Biochemist: The target is Cystatin J from Cyanea capillata: LLPGGIRRMTDEEIQNDEILLTGVEFAVDKYNSDTNSRLIATNVISATVQVVAGFKYNALIELRPRLCVQDPKTKIATCPLRMNLPTKCSFTFLYQSWVPQKYSMLSTKCLRA

The starting binder is a nanobody, numbered sequentially along its chain: DVQLVESGGGLVQPGGSLRLSCAASGFTFRTRAMGWFRQAPGKEREFIGAIRWGGGKTYYADSEQGRFTISRDNSKNTLYLQMNSLRPEDTAVYYCAKAKYSSSNPYDEEEYDYWGQGTLVTVSS

Structure prediction before any mutation:
């Protein structure tokens, strides 16, 4: 495979790209493990893809604490943004179909509320 | 047209098991989160759990005590709910639901835009 330029994905592509979406779950799981956090991705705000040896994704992800999303009986109207947890993270990860693990994390950059 | 058709409900004795199915059509099933809800007579609709895309990560209501298991078969466009150790308070109409977007919050009922007609589960001795 020849390397290509970085391409911004459309909203339709983001919603239907199974490789991207599985990678987002991988990235959030790894972030949670590395930081002892319990965050859930609640939106893929934007993403880029680059053809390299595989696919290199960068995804800007909205994150919410699990506590804010697990209590449907209280009808969470707002979740305090000041729980001292990140609300958005930019994850860069690589997908290679021939590698047994498939995904590897390249970088994480998070913004606090 | 999006259609969700639940089946597998019925009468079961306490302690018994049931497996509900939800046959889905009219959308790209494998990239959408799917949820299970229930509504007992006179009560509000209650979230049971959801299953997301990719590896099929599952999310359950905190009130769920490990008796229910959600799974999906993307090759058959079918969502499942395995219910074990059933109790009379599990009596309800059970609904499957489709998320609006692949990135929807799985716990938020308003993120689901299509619902099945429901299947009645009655747990009675």
């Amino acid at each position: 495979l020849l390397p290509g330029g970085i391409r911004r994905m459309t909203d339709e592509e983001i919603q239907n790209d199974e490789i991207l979406l599985t990678g987002v779950e991988f990235a959030v799981d790894k972030y949670n493990s590395d930081t002892n956090s319990r965050l859930i991705a609640t939106n893929v705000i934007s993403a880029t893809v680059q053809v390299v040896a595989g696919f290199k994704y960068n995804a800007l992800i909205e994150l919410r604490p699990r506590l804010c999303v697990q209590d449907p009986k209280t009808k969470i109207a707002t979740c305090p943004l000041r729980m001292n947890l990140p609300t958005k993270c930019s994850f860069t990860f690589l997908y290679q179909s021939w590698v047994p693990q498939k995904y590897s994390m390249l970088s994480t950059k998070c913004l606090r509320a | 047209d999006v259609q969700l058709v639940e089946s597998g409900g019925g009468l079961v004795q306490p302690g018994g098991s049931l497996r509900l199915s939800c046959a889905a059509s009219g959308f790209t099933f494998r990239t959408r989160a799917m949820g299970w809800f229930r509504q007992a007579p006179g009560k509000e609709r209650e979230f049971i759990g959801a299953i997301r895309w990719g590896g099929g990560k599952t999310y359950y209501a905190d009130s769920e005590q490990g008796r229910f298991t959600i799974s999906r078969d993307n090759s058959k466009n079918t969502l499942y709910l395995q219910m074990n150790s059933l109790r009379p308070e599990d009596t309800a109409v059970y609904y499957c639901a489709k998320a609006k977007y692949s990135s929807s919050n799985p716990y938020d009922e308003e993120e689901y835009d299509y619902w099945g007609q429901g299947t009645l589960v009655t747990v009675s001795s």

Structural biologist: Every structure and binding outcome here is computed rather than measured.

Biochemist: The first trial is K100E, at a CDR3 lysine with no steady target contact. How would you summarise its effect?

Structural biologist: Predicted binding is reduced, and the variant has no reliable placement on the target. The charge reversal may matter, but the contacts don't explain the loss.

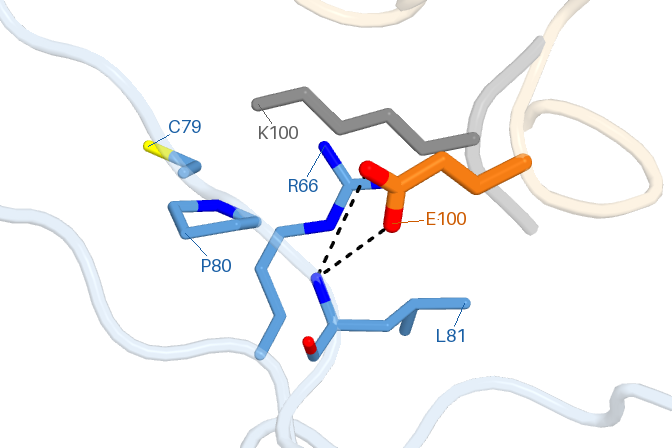
K100E near target R66, C79, P80 and L81, with the old binder overlaid on the new pose, the old side chain gray, the new one orange and target residues blue. These views use one predicted model apiece and draw its polar contacts as dashes; only those that persist from model to model count as bonds in the text.

Biochemist: In CDR3, S103 rests against target N43, and N105 against target T42. Is binding preserved with S103N plus N105F?

Structural biologist: No, it's predicted to fall, and no convincing pose emerges. The larger side chains may fit poorly against that target strand, though neither can be blamed individually.

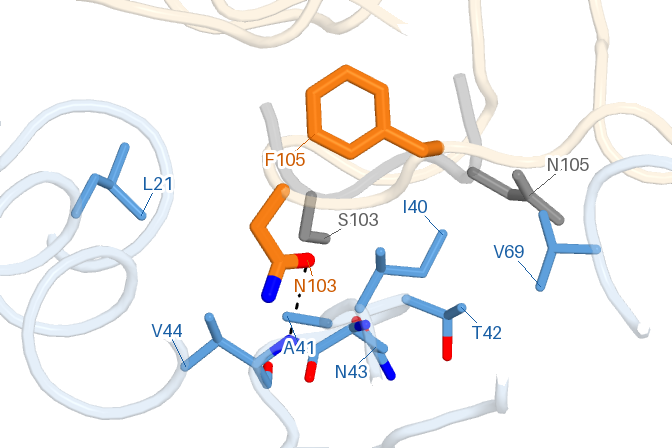
S103N and N105F with target L21, I40 through V44, and V69.

Biochemist: Does A99E strengthen binding? This CDR3 alanine has no consistent contact with the target.

Structural biologist: Yes, modelled binding strengthens, making this the current lead. The glutamate finds no steady target partner either, and binder N105 loses its packing against target T42. An effect on loop shape is possible, but the contacts leave the gain unexplained.

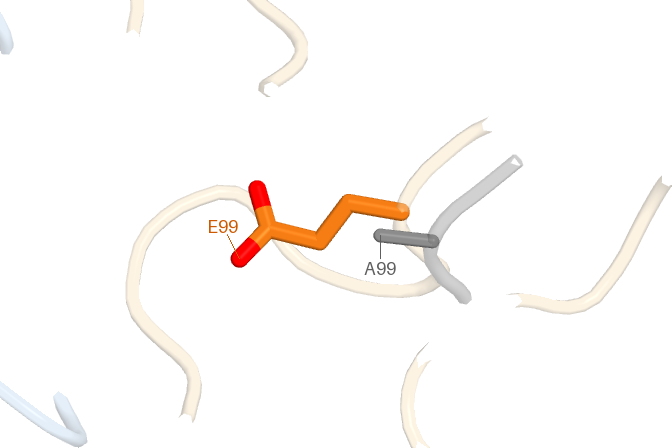
A99E, with no target residue close enough to draw.

Biochemist: K57 in CDR2 forms a salt bridge with target D29. With K57S, would the complex be more or less stable?

Structural biologist: Far less stable in the prediction, with no dependable pose. Serine is short and uncharged, so it probably removes an attraction to the target helix that this design relies on.

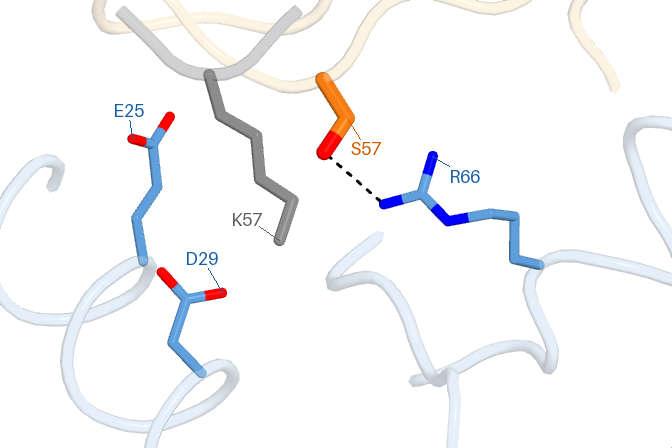
K57S with target E25, D29 and R66.

Biochemist: R32 in CDR1 hydrogen-bonds to the backbone of target Q15. If we make R32Y, do we lose affinity?

Structural biologist: Yes, predicted affinity falls sharply, and the binder's placement becomes uncertain. A rigid tyrosine presumably cannot reach that backbone as the flexible arginine does.

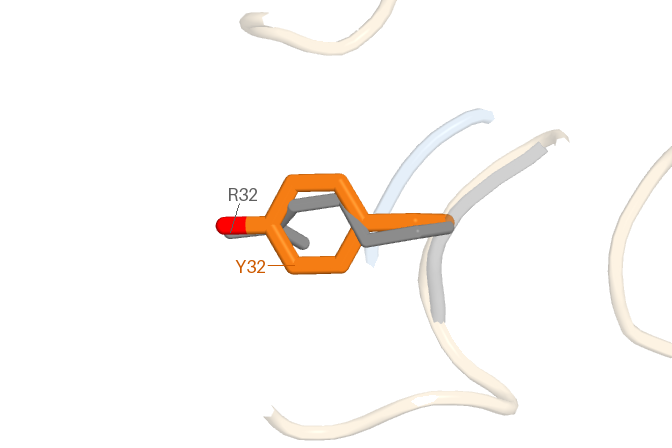
R32Y, with the old binder overlaid on the new pose and no target residue close enough to draw.

Biochemist: In CDR3, Y101 lies against target Q15, and S103 against target N43. Y101K with S103I: gain, loss, or wash?

Structural biologist: A large predicted gain, and both mutations join the current lead. K101 keeps the Q15 contact and hydrogen-bonds to target N43. I103 nestles between the target's helix, at L21 and V24, and its strand, from A41 through V44. Elsewhere, binder K57 gains contact with target E25, while W53 loses its hydrogen bond to the target's L21 backbone. Isoleucine plausibly suits this largely nonpolar patch, but this trial alone can't divide the credit.

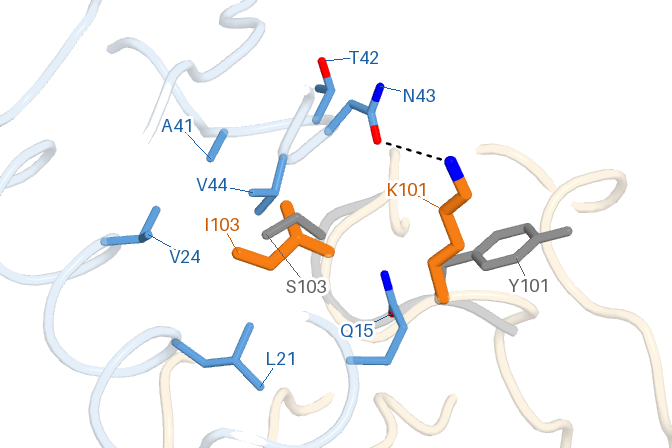
Y101K and S103I with target Q15, L21, V24 and A41 through V44.

Biochemist: What is the consequence of K101H, given that lysine's contacts with target Q15 and N43?

Structural biologist: Computed binding is essentially unaltered, so lysine stays. Histidine still touches Q15 but lacks the N43 hydrogen bond, which suggests that bond is dispensable.

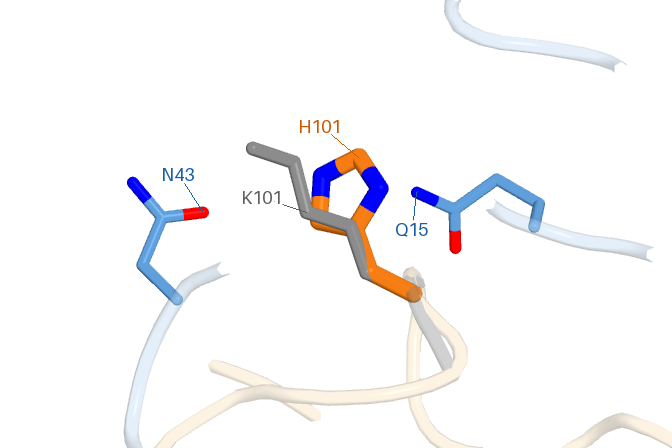
K101H with target Q15 and N43.

Biochemist: Binder K57 now pairs with target E25 and D29, while S104 in CDR3 only grazes target A41 and T42. Does binding survive K57S together with S104G?

Structural biologist: Yes, it's predicted to be essentially preserved, though neither mutation is carried forward. S57 hydrogen-bonds to E25, G104 remains in marginal contact, and binder Y60 and Y107 gain hydrogen bonds to target Q70. K57S was very costly earlier, so either the remodelled CDR3 makes the salt bridges less necessary or glycine compensates; the trial can't say which.

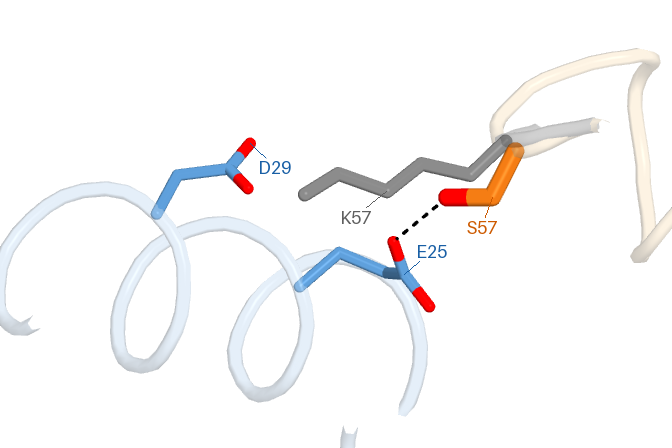
K57S with target E25 and D29.

Biochemist: I103 sits among target L21, V24 and A41 through V44. Does the reversal I103S strengthen binding?

Structural biologist: No, modelled binding gets weaker. S103 makes a backbone-to-backbone hydrogen bond with target N43, but the broad packing disappears. Because binder K101 is still present, this isolates a contribution from isoleucine, probably through burying nonpolar surface between helix and strand.

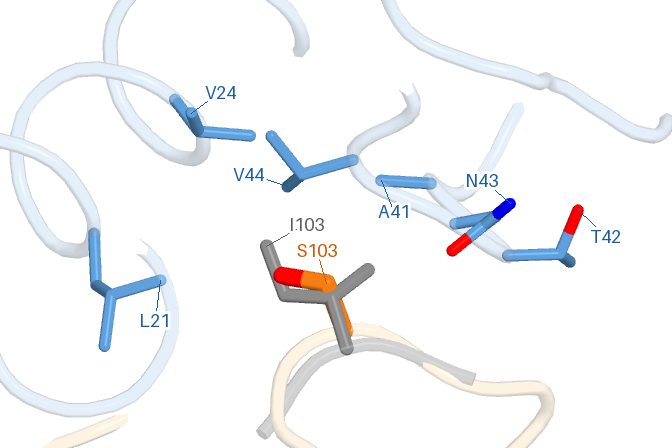
I103S with target L21, V24 and A41 through V44.

Biochemist: Back to K101, which contacts target Q15 and N43. Would K101T make the complex more or less stable?

Structural biologist: About equally stable, by prediction, and the current lead stands. Threonine touches Q15 without bonding to N43. Lysine, histidine and threonine all serve, so a positive charge seems unnecessary here.

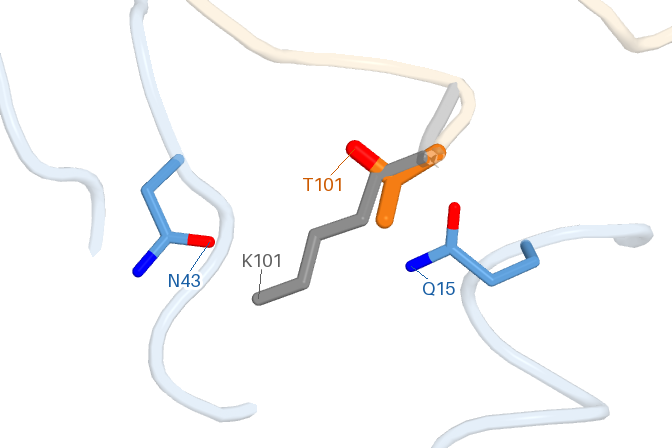
K101T with target Q15 and N43.

Biochemist: Y107 in CDR3 leans on target V69. Does Y107L cost us affinity?

Structural biologist: Yes, expected affinity drops. Leucine loses V69 and merely brushes target R64, while binder T31 loses its contacts with target Q15 and N16. Being hydrophobic apparently isn't enough at this position.

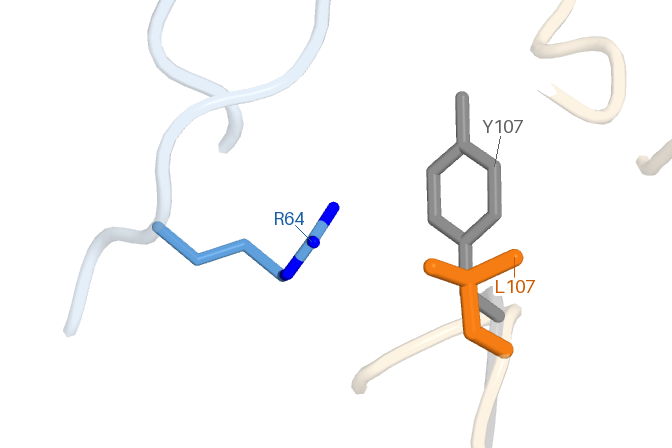
Y107L near target R64, with the old binder overlaid on the new pose.

Biochemist: And Y107S, putting a small polar residue in place of that ring against target V69: gain, loss, or wash?

Structural biologist: A predicted loss. Serine only skims target L67 and C68, and binder W53 comes away from target L21 and E25. With both leucine and serine falling short, tyrosine's reach and flat ring are likely what count.

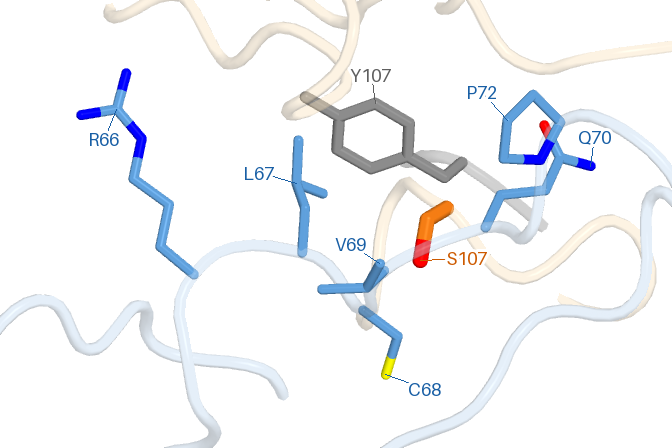
Y107S with target R66 through Q70, and P72.

Biochemist: In the current lead, CDR3's N105 rests against target T42. Sum up N105G for me.

Structural biologist: Reduced binding in the model. Glycine hardly reaches T42, binder R52 loses its salt bridge with target E25, and binder K57 ends up near the like-charged target R66. Removing the side chain may both sacrifice packing and loosen the loop.

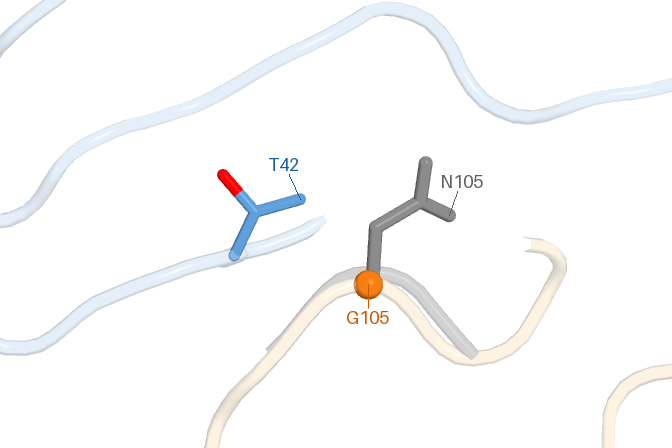
N105G near target T42, with the old binder overlaid on the new pose.

Biochemist: Is binding preserved with K57R, at the lysine that bridges to target E25 and D29?

Structural biologist: Yes, predicted binding is about the same, and lysine stays. Arginine keeps both salt bridges and the packing against E25, so either long, positive side chain seems to suit this acidic face of the helix.

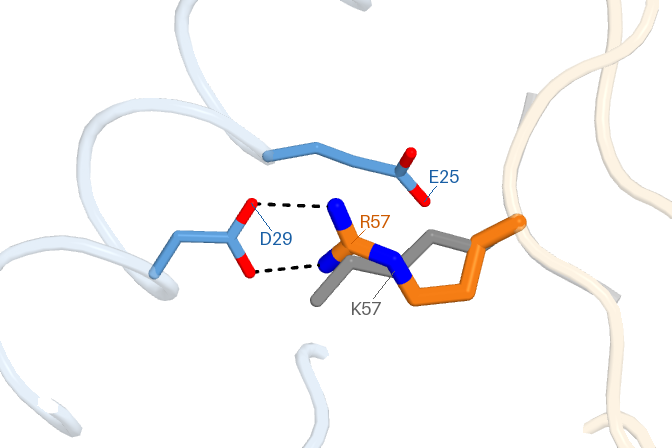
K57R with target E25 and D29.

Biochemist: W53 in CDR2 lies against target L21, T22 and E25, and hydrogen-bonds to T22. Does W53M strengthen binding?

Structural biologist: Yes, slightly, in the prediction, and it enters the current lead. Methionine gives up those contacts and settles against target E18 instead. A slimmer, flexible side chain may fit the helix more comfortably, though so small a gain supports little interpretation.

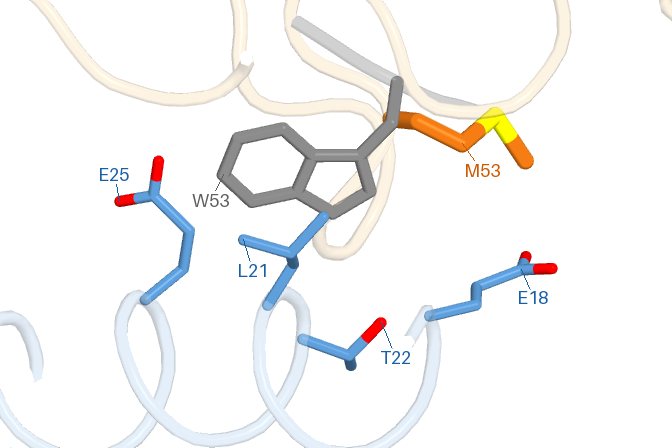
W53M with target E18, L21, T22 and E25.

Biochemist: In CDR3, P106 has a glancing contact with target I40, and D108 sits against target P72. Would P106E plus D108W leave the complex more or less stable?

Structural biologist: Much less stable, as computed, and the pose shifts. W108 lies against target Q70, P72 and K75, while E106 just grazes target T42. Binder T31 and R32 lose hydrogen bonds to target N16, and binder R52 loses its salt bridge with target E25. Both R52 and K57 on the binder approach the positive target R66. Losing proline's rigidity or adding tryptophan's bulk could be responsible, but the two aren't separated.

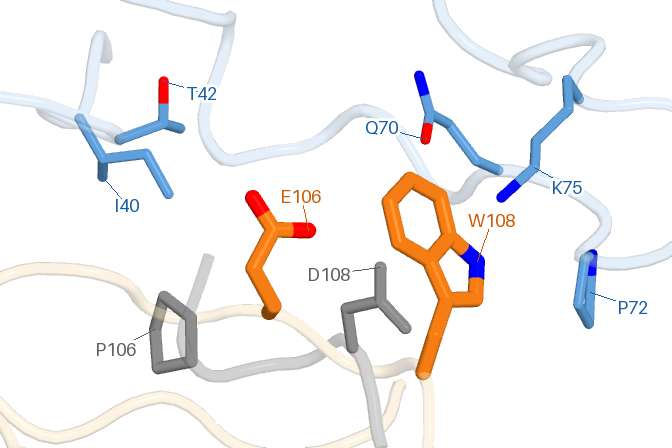
P106E and D108W with target I40, T42, Q70, P72 and K75.

Biochemist: Binder S104 makes only light contact with target A41 and T42. If we make S104H, do we lose affinity?

Structural biologist: Yes, predicted affinity falls. Histidine engages those residues no better, while binder I103 loses target L21, and binder K101 and R32 lose hydrogen bonds to target N43 and N16, respectively. The ring may displace its neighbours, which would fit glycine being tolerated here alongside K57S.

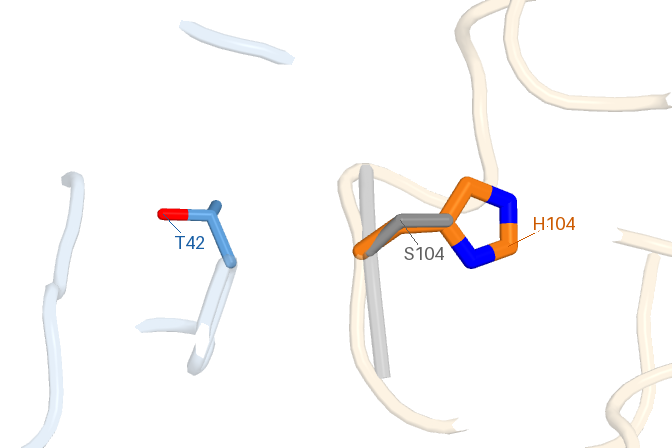
S104H with target T42.

Biochemist: Which design ranks best overall?

Structural biologist: The one carrying W53M, A99E, Y101K and S103I. Its predicted binding is far better than the starting design's, and its interface is modelled with confidence: DVQLVESGGGLVQPGGSLRLSCAASGFTFRTRAMGWFRQAPGKEREFIGAIRMGGGKTYYADSEQGRFTISRDNSKNTLYLQMNSLRPEDTAVYYCAKEKKSISNPYDEEEYDYWGQGTLVTVSS

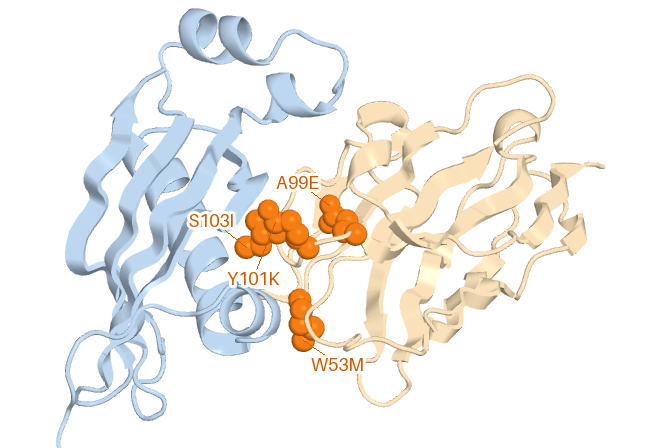
The whole final complex, with the target pale blue, the binder pale orange and side chains that differ from the start as orange spheres.

Biochemist: So what does this target want from a binder?

Structural biologist: The predictions favor a hydrophobic side chain, here isoleucine, at binder position 103, between target L21 and V24 and the neighbouring strand. Around it, they favor a small residue at 104, asparagine at 105 against target T42, and tyrosine at 107 against target V69 and Q70. Binder position 101 accepts several side chains that touch target Q15.

Along the helix, they favor arginine at binder position 32, hydrogen-bonding to target Q15 and N16. The acidic target E25 and D29 are met by binder R52 and by lysine or arginine at 57, although serine there is tolerated alongside S104G in the improved CDR3. Methionine has a slight edge over tryptophan at binder position 53, and glutamate at 99 helps without steady target contact.

They argue against K100E, R32Y, serine at 103, histidine at 104, glycine at 105, and leucine or serine at 107, as well as the pairs S103N with N105F and P106E with D108W. That last pair suggests that extra local packing is worth little if the rest of the interface is pulled out of place.